# An antibody interface with an archaeal ATP-cone domain

The starting design was an antibody Fv set against the helices and loops of an ATP-cone domain-containing protein from Candidatus Naiadarchaeales.

Target sequence: MNVLKRDRSTEAFSSSKLIRGCKRAGCTSTVAKIVAARVRKRAYNRISTSKIRKLAIATIRMYDSRSAKAFAGHKRH

Starting design: VH: EVQLLESGGGLVQPGGSLRLSCAASGFTFKDYAMAWVRQAPGKGLEWVSLLLNVPDSAYYADSVKGRFTISRDNSKNTLFLQMNRLRVEDTAVYFCVRIRVGESSSFNLWGRGTLVTVSS VL: DIQMTQSPSTLSASVGDRVTMTCRASQTVNRYLAWYQQKPGKAPKLLIYQADKLESGIPSRFSGSGSGTEFTLTISSLQPDDVATYYCQQELFDDTFGLGTKVEIK

A model of the two together, with the target as the first chain:
């Protein structure tokens, strides 16, 4: 499954990249793994990075609202 | 009452197999991430395996990867640990653990433990 | 890989003493540290989560402090019931426990 980036290029979906982003925002390892798994399940081919980010924020908020705010403030690519 | 009850421990020879079970009661089992933690006699605590409450999401310590398989049956409120190719260093009390998931992923409910002894 | 170092390994004190033990992480774990009590022959019990939050049902003589790499568990007035081994656990990386501090009454 490929992800459509803001510059119109594509890359493969990366659970590891999302997990690292969640941990950087302050999620525990367990929460980061849950978030990545749930976002991957909702993803589709050519899903935008903007949509992935929105899905990630919404999912993190279910478990840790502080980390969701921190993730939302993270610099986008 | 909220509790976890492990079973299936015992004495086994090196290279043997055991299957541990953990019966959960008093809470909505399917909604929780679960773990196994072990403690060798006279030693500290060692995380063994984690099973998330989402499909295909099992994690293992390097010391058991490829030999142990964690699984669950949500219809029976039961967590499992299949242990294959057992080694003497796997000798420990094995605890079933429920993980509180949120701003903290703390181990807030522990079973009583079941003893696994690997000896020839 | 993150290493958790607890000190001292053994601590002897009198009933009523203020007892302090430490947990050091090799990398910052922010506030994601828990403390557990384990009495001989029993399962561990959660005392403190998020470095300083007391778990429901735990006596108020227990408190935690710290953030980043250095954390402290304090028992304000040691009781005989507090004879146990205390473990710290970080939750930011793949869960890692310290080796424990054994508390004894002298």
């Amino acid at each position: 499954m490929n992800v459509l980036k803001r510059d119109r290029s594509t890359e493969a979906f990366s659970s590891s990249k999302l997990i690292r982003g969640c941990k950087r925002a302050g999620c525990t390892s367990t929460v980061a793994k849950i978030v990545a798994a749930r976002v991957r399940k909702r993803a589709y081919n050519r899903i935008s990075t903007s949509k992935i980010r929105k899905l990630a924020i919404a999912t993190i908020r279910m478990y840790d609202s502080r980390s969701a705010k921190a993730f939302a403030g993270h610099k986008r690519h | 009452e909220v509790q976890l009850l492990e079973s299936g421990g015992g004495l086994v020879q090196p290279g043997g197999s055991l299957r541990l079970s953990c019966a959960a009661s008093g809470f909505t089992f399917k909604d929780y991430a679960m773990a196994w933690v072990r403690q060798a006699p006279g030693k500290g605590l060692e995380w063994v395996s984690l099973l998330l409450n989402v499909p295909d999401s099992a994690y293992y310590a390097d010391s058991v990867k490829g030999r142990f398989t964690i699984s669950r049956d949500n219809s029976k409120n039961t967590l499992f640990l299949q242990m294959n190719r057992l080694r003497v260093e796997d000798t420990a009390v094995y605890f079933c653990v429920r993980i509180r998931v949120g701003e903290s992923s703390s181990f807030n409910l522990w079973g009583r433990g079941t003893l696994v002894t690997v000896s020839s | 890989d993150i290493q958790m170092t607890q000190s001292p390994s053994t601590l002897s004190a009198s009933v009523g003493d203020r007892v302090t033990m430490t947990c050091r992480a090799s990398q910052t774990v922010n506030r994601y540290l828990a403390w557990y009590q384990q009495k001989p022959g029993k399962a561990p019990k959660l005392l403190i989560y998020q470095a300083d939050k007391l778990e429901s049902g735990i006596p108020s003589r227990f408190s935690g402090s710290g953030s980043g790499t250095e954390f402290t568990l304090t028992i304000s007035s040691l009781q005989p019931d507090d004879v146990a081994t205390y473990y710290c656990q970080q939750e930011l990386f793949d869960d890692t426990f310290g080796l424990g501090t054994k508390v004894e009454i002298k």

All structures and binding outcomes here came from computational prediction, not measurement. Numbering is sequential along each chain; binder residues carry VH or VL, and unprefixed residues are the target's.

In CDR-H2, VH L52 lay against K33 and I34, VH V54 against R38, and VH Y59 against K33. In CDR-H3, VH V101 covered T30, I34 and Y63, and VH S105 hydrogen-bonded to T28. VL Y32 and VL E91 bonded to the backbones of G26 and S29, respectively, while VL D94 formed a salt bridge with K33. Each variant was built from and compared with the reference, the best design up to that point.

## The heavy chain along the K33–K41 helix

For VH L52A/S105L, the prediction was weaker binding. The mutations removed a leucine from K33 and I34 and the hydroxyl that bonded to T28. The variant could not be placed reliably, and either loss might have been responsible.

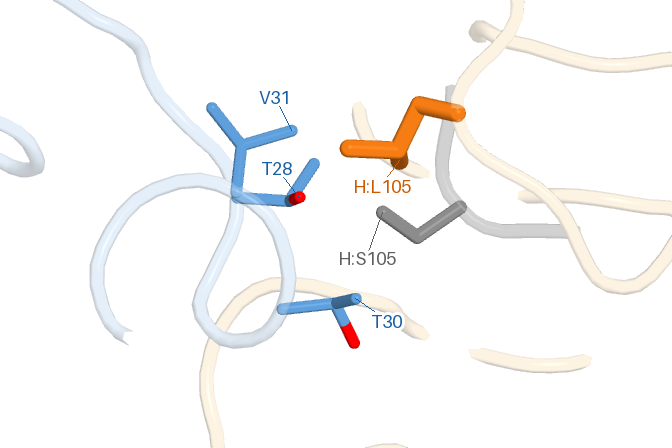
VH S105L near T28, T30 and V31, with the old side chain gray, the new one orange and target residues blue. Dashes in these pictures mark polar contacts in a single prediction; the text counts only contacts that most of the models share.

With VH V54E, the modelled interaction was undermined. Valine had rested against R38, and although glutamate might have paired with that arginine, no dependable arrangement emerged to show it.

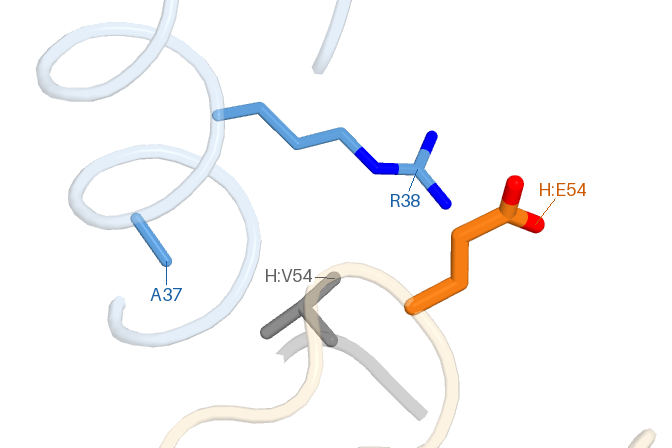
VH V54E beside A37 and R38.

Predicted binding deteriorated with VH Y59Q. Glutamine offers less flat surface than tyrosine for the hydrocarbon stem of K33, but the variant's position was too uncertain to confirm this explanation.

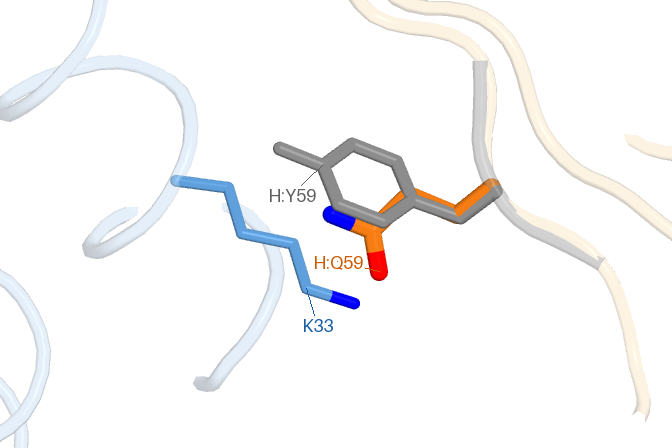
VH Y59Q near K33, with the variant overlaid on the earlier design's pose.

Carrying VH V54Y/G102K and VL E91S/F93S, the modelled complex appeared more stable than the reference. VH Y54 reached K41 and bonded through its backbone to R38, while VH P55 settled against A37, R38 and K41. VH K102 lay against Y63, which glycine had only grazed, and VH E103 no longer crowded the like-charged D64. VL S91 kept the backbone bond to S29, and VL 93 remained peripheral. No mutation could be credited alone, and all were carried forward.

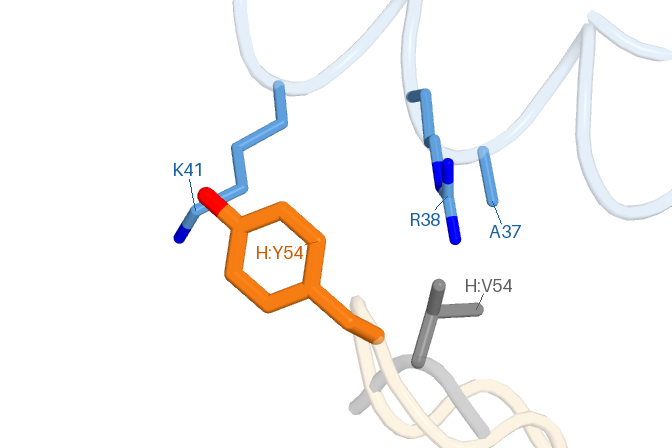
VH V54Y with A37, R38 and K41.

## The G26–T28 loop and the central helix

Introduced into the reference, VL Y32R boosted predicted binding. Arginine preserved the bond to the G26 backbone and the contact with T28, and turned the tyrosine's hydrogen bond with D64 into a salt bridge. Charge complementarity probably explained the gain, and the mutation was retained.

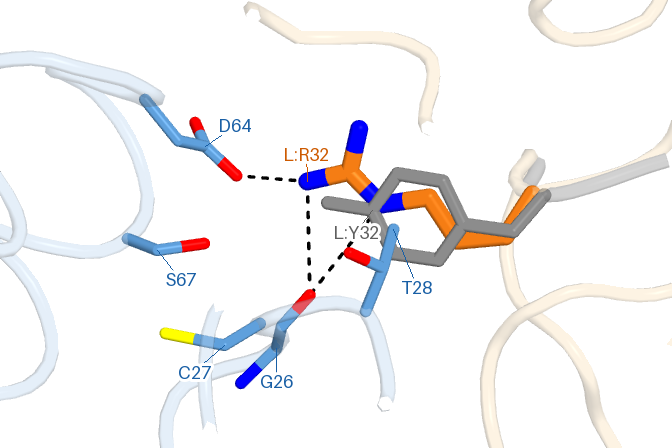
VL Y32R among G26, C27, T28, D64 and S67.

Computed binding for VH Y59Q/V101P was far weaker than for the reference. Proline replaced the valine spanning T30, I34 and Y63, and may have distorted CDR-H3. However, no reliable structure resulted, and VH Y59Q had already been unfavorable alone.

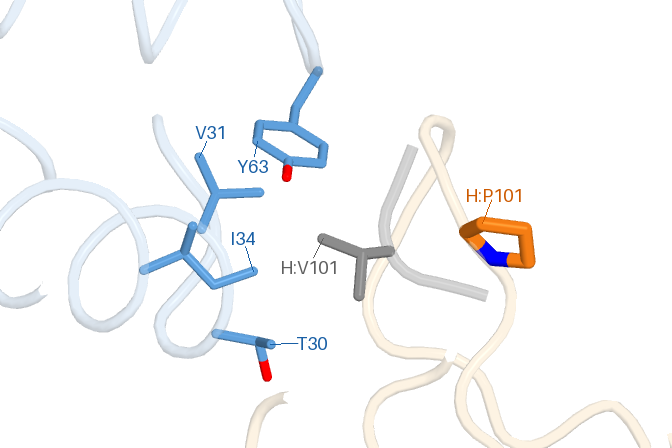
VH V101P near T30, V31, I34 and Y63, with the variant overlaid on the earlier design's pose.

For VH P55L, the prediction was much weaker binding. Proline had fitted against A37, R38 and K41, whereas leucine only brushed the helix, and VH Y54 lost its backbone bond to R38. The rigid ring probably held this turn in a suitable shape.

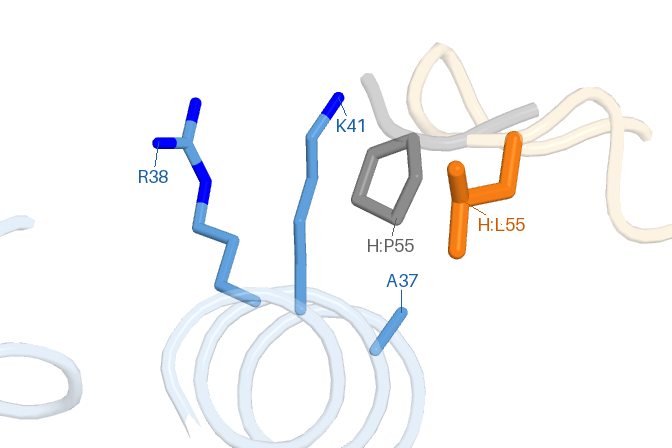
VH P55L facing A37, R38 and K41.

## The K23–S29 edge and the I34 surface

With VH A33V/VL L92F, the modelled interaction was reinforced. VL F92 traded a backbone bond with S29 for contact with K23, whose long side chain suits an aromatic neighbor, and VL S93 gained a hydrogen bond to that lysine. VH V33 came lightly against T30 and I34, where alanine had made no lasting contact. Their contributions were not separated, and both entered the reference.

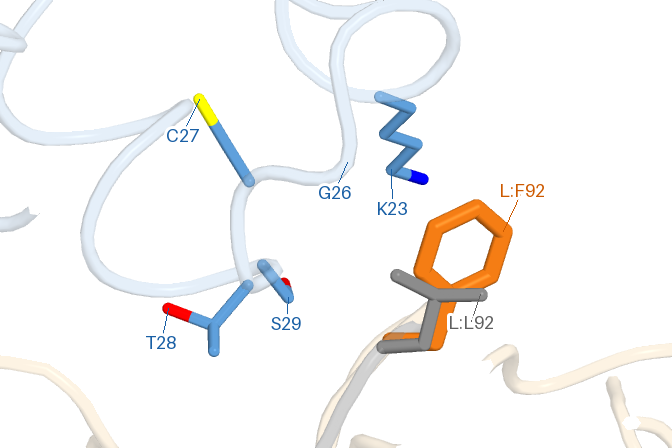
VL L92F beside K23 and the G26–S29 segment.

Predicted binding deteriorated sharply with VH L52A alone. Alanine scarcely reached I34, against which leucine had fitted. VH V33 and VH L50 moved closer to the target, but contacts with K41, S67 and K23 were lost, suggesting that this hydrophobic anchor helped seat the whole Fv.

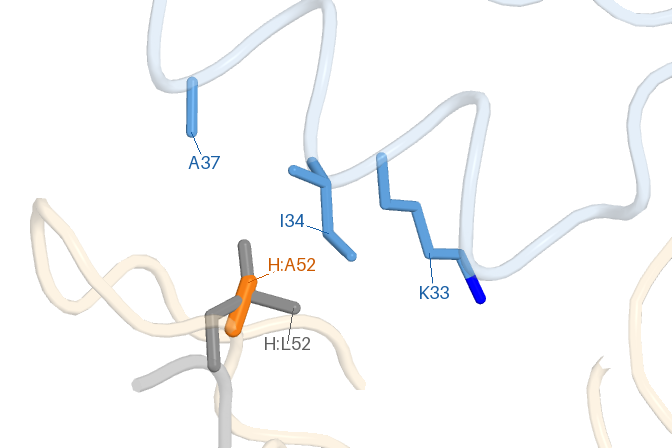
VH L52A near K33, I34 and A37.

Carrying VL S93G, the modelled complex appeared about as stable as the reference. The hydrogen bond to K23 disappeared, and VL D94 bonded to S29 through its side chain instead of its backbone. The serine's bond therefore seemed dispensable, though the reference was kept.

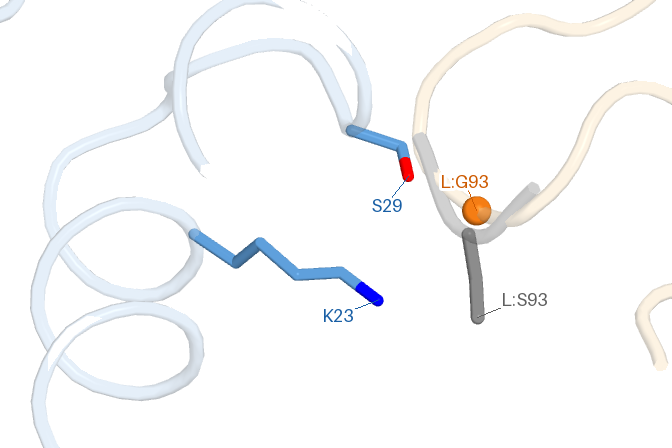
VL S93G near K23 and S29.

## CDR-H2 and its surrounding loops

Introduced together, VH Y54L/I99L/S105G greatly impaired predicted binding. VH L54 lay against I34, A37 and R38 without the tyrosine's backbone bond or K41 contact, and VH P55 left the helix. Glycine at VH 105 gave up T28, while VH L99 gained contact with T30. The new hydrophobic contacts apparently could not offset these losses.

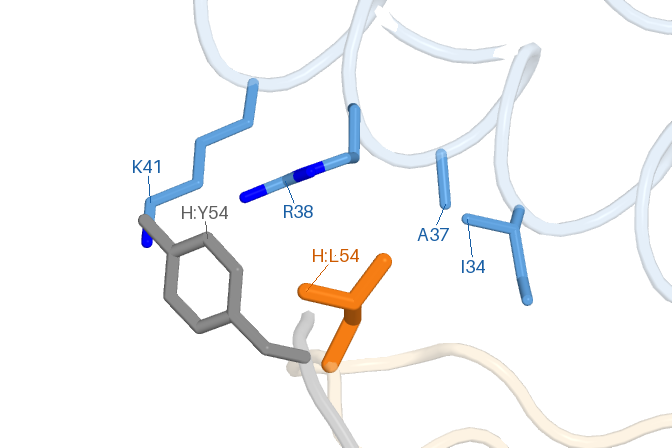
VH Y54L along I34, A37, R38 and K41.

Computed binding for VH P55E with VL R32T/S91Y/S93F fell far below that of the reference. VH E55 made no lasting contact despite the basic residues nearby. VL T32 still touched T28 but lost the arginine's bonds to G26, D64 and S67. VL Y91 added contact with T28, and VL F93 lacked the bond to K23. Losing the proline and arginine plausibly mattered most.

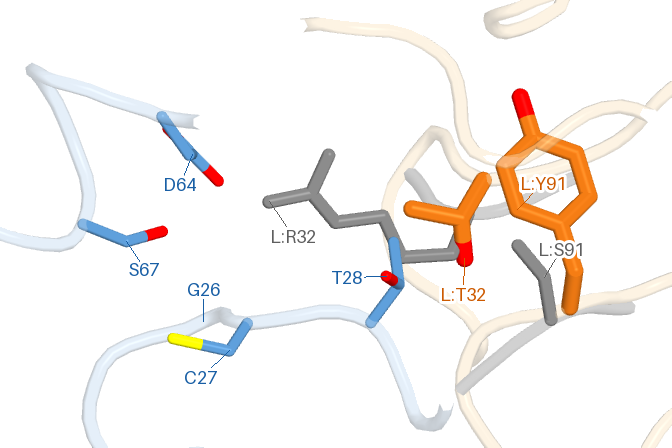
VL R32T/S91Y near G26, C27, T28, D64 and S67.

For VH L50Y/N53Y/E103Y with VL D94Q, the prediction was much weaker binding. VH Y50 reached K33, and VH Y53 reached I34 and Y63, but VH Y103 lost the backbone bond with Y63. Neutral VL Q94 gave up the K33 salt bridge and the S29 bond. CDR-H2 also loosened around R38, so added aromatic bulk seemed a poor exchange, although no mutation was isolated.

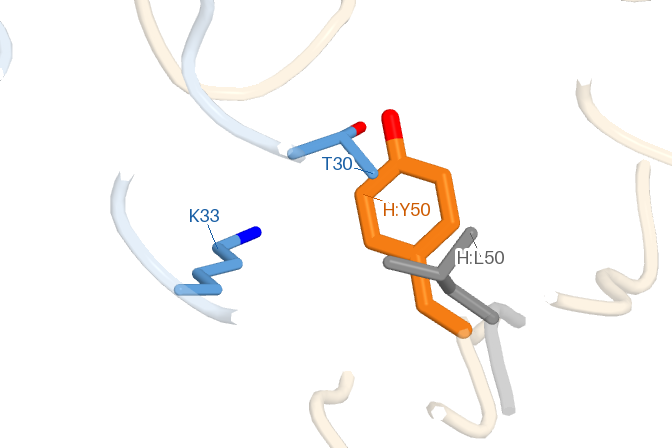
VH L50Y beside T30 and K33.

With VH Y54N, the modelled interaction was undermined. Asparagine kept the backbone bond to R38 and hydrogen-bonded to K41 instead of lying against it. The tyrosine's broad ring was probably worth more than an exposed polar contact competing with water.

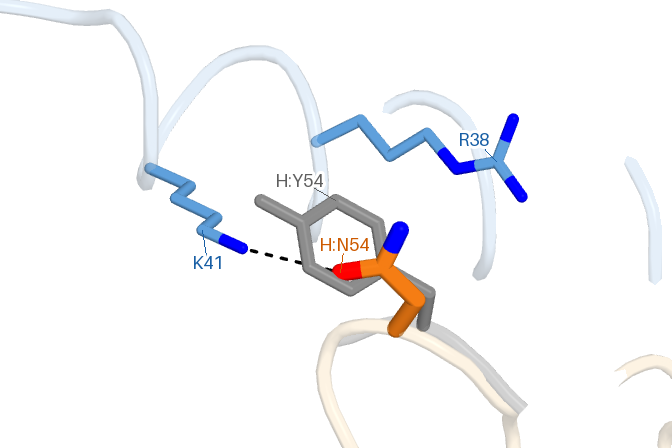
VH Y54N with R38 and K41.

## The flanks at R38 and G26

Predicted binding improved with VH N53D/F107Y and VL N30L. Aspartate turned a glancing contact with R38 into a salt bridge, and leucine fitted against G26, which asparagine had only skimmed. VH 107 made no lasting target contact in either form. The new contacts offered a plausible joint explanation, and all the mutations were carried forward.

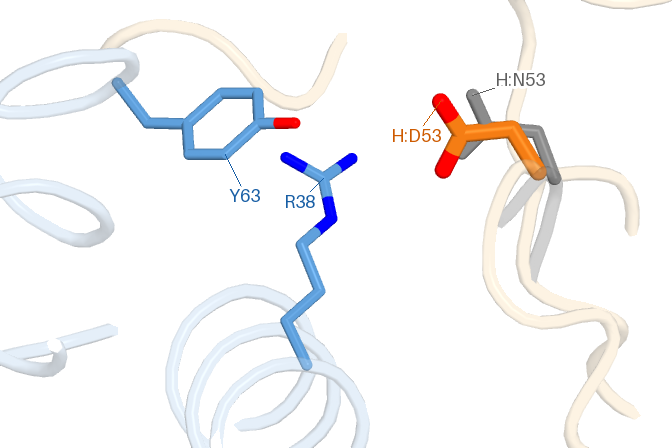
VH N53D near R38 and Y63.

Carrying VH L52A/P55L/K102N and VL D94T, the modelled complex appeared far less stable than the reference. VH A52 left I34, VH N102 only grazed Y63, and VL T94 lost the bonds to K33 and S29. VH L55 did contact A37 and R38 here, but VH Y54 again lost its backbone bond. The first two mutations had each been costly alone, leaving the others' share unclear.

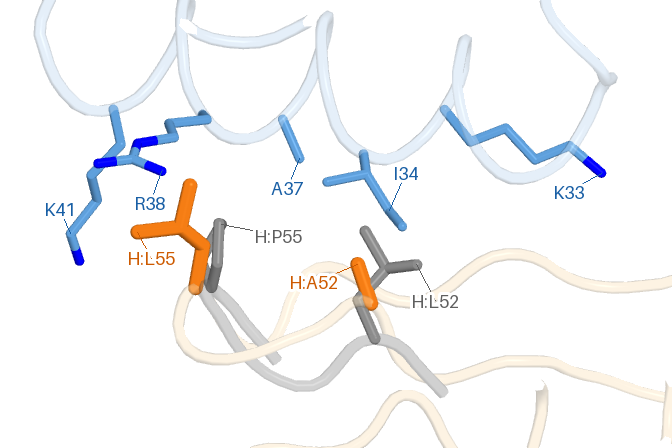
VH L52A/P55L along K33, I34, A37, R38 and K41.

Introduced together, VH V33Y/P55M and VL R32H greatly impaired predicted binding. VH Y33 gained contact with I34 and a hydrogen bond to Y63, but VH M55 left the helix and the VH Y54 backbone bond broke. VL H32 kept G26 and T28 while losing D64 and S67, consistent with its shorter, mostly uncharged side chain.

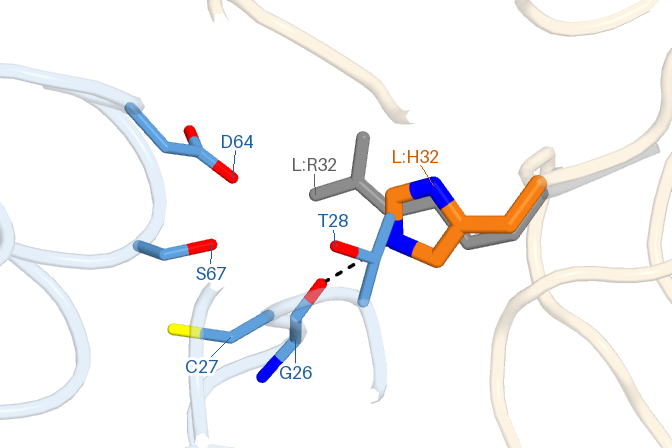
VL R32H among G26, C27, T28, D64 and S67.

## What the target asks of a binder

The best design combined VH A33V/N53D/V54Y/G102K/F107Y with VL N30L/Y32R/E91S/L92F/F93S. It was predicted to bind far better than the start, and its interface was modelled with confidence.

Final design: VH: EVQLLESGGGLVQPGGSLRLSCAASGFTFKDYVMAWVRQAPGKGLEWVSLLLDYPDSAYYADSVKGRFTISRDNSKNTLFLQMNRLRVEDTAVYFCVRIRVKESSSYNLWGRGTLVTVSS VL: DIQMTQSPSTLSASVGDRVTMTCRASQTVLRRLAWYQQKPGKAPKLLIYQADKLESGIPSRFSGSGSGTEFTLTISSLQPDDVATYYCQQSFSDDTFGLGTKVEIK

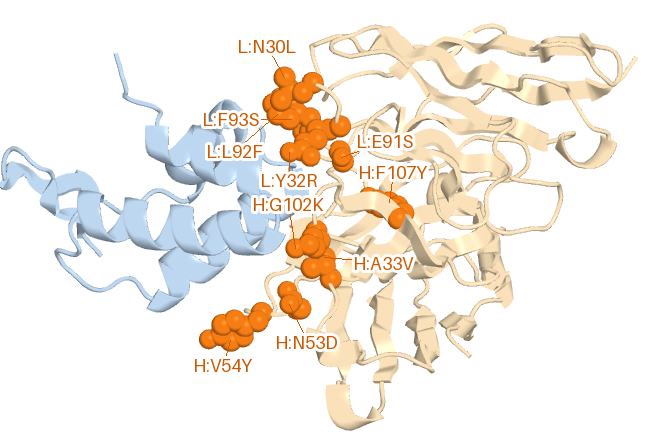
The final complex, with the target pale blue, the binder pale orange and side chains differing from the start as orange spheres.

Single mutations gave the clearest evidence. The predictions favored a substantial hydrophobic side chain at VH 52 against I34, an aromatic ring at VH 54 along R38 and K41, and proline at VH 55 against A37 and R38. They also favored arginine at VL 32, linking the G26–T28 loop to D64 and S67, and, less certainly, tyrosine at VH 59 against K33. VL 93 tolerated the loss of its side chain.

Combined mutations gave more tentative support to aspartates at VH 53 and VL 94, opposite R38 and K33. The same held for nonpolar surface at VH 101 over T30, I34 and Y63, at VL 30 over G26 and at VL 92 beside K23, and for lysine at VH 102 against Y63 and serine at VH 105 bonded to T28.

The predictions disfavored shrinking VH 52, replacing the VH 55 proline, or removing the charge at VL 32. Placement apparently mattered as much as chemistry: variants with glutamate at VH 54 or VH 55 fared worse despite the basic helix, and added aromatic contacts did not rescue variants that had lost these anchors.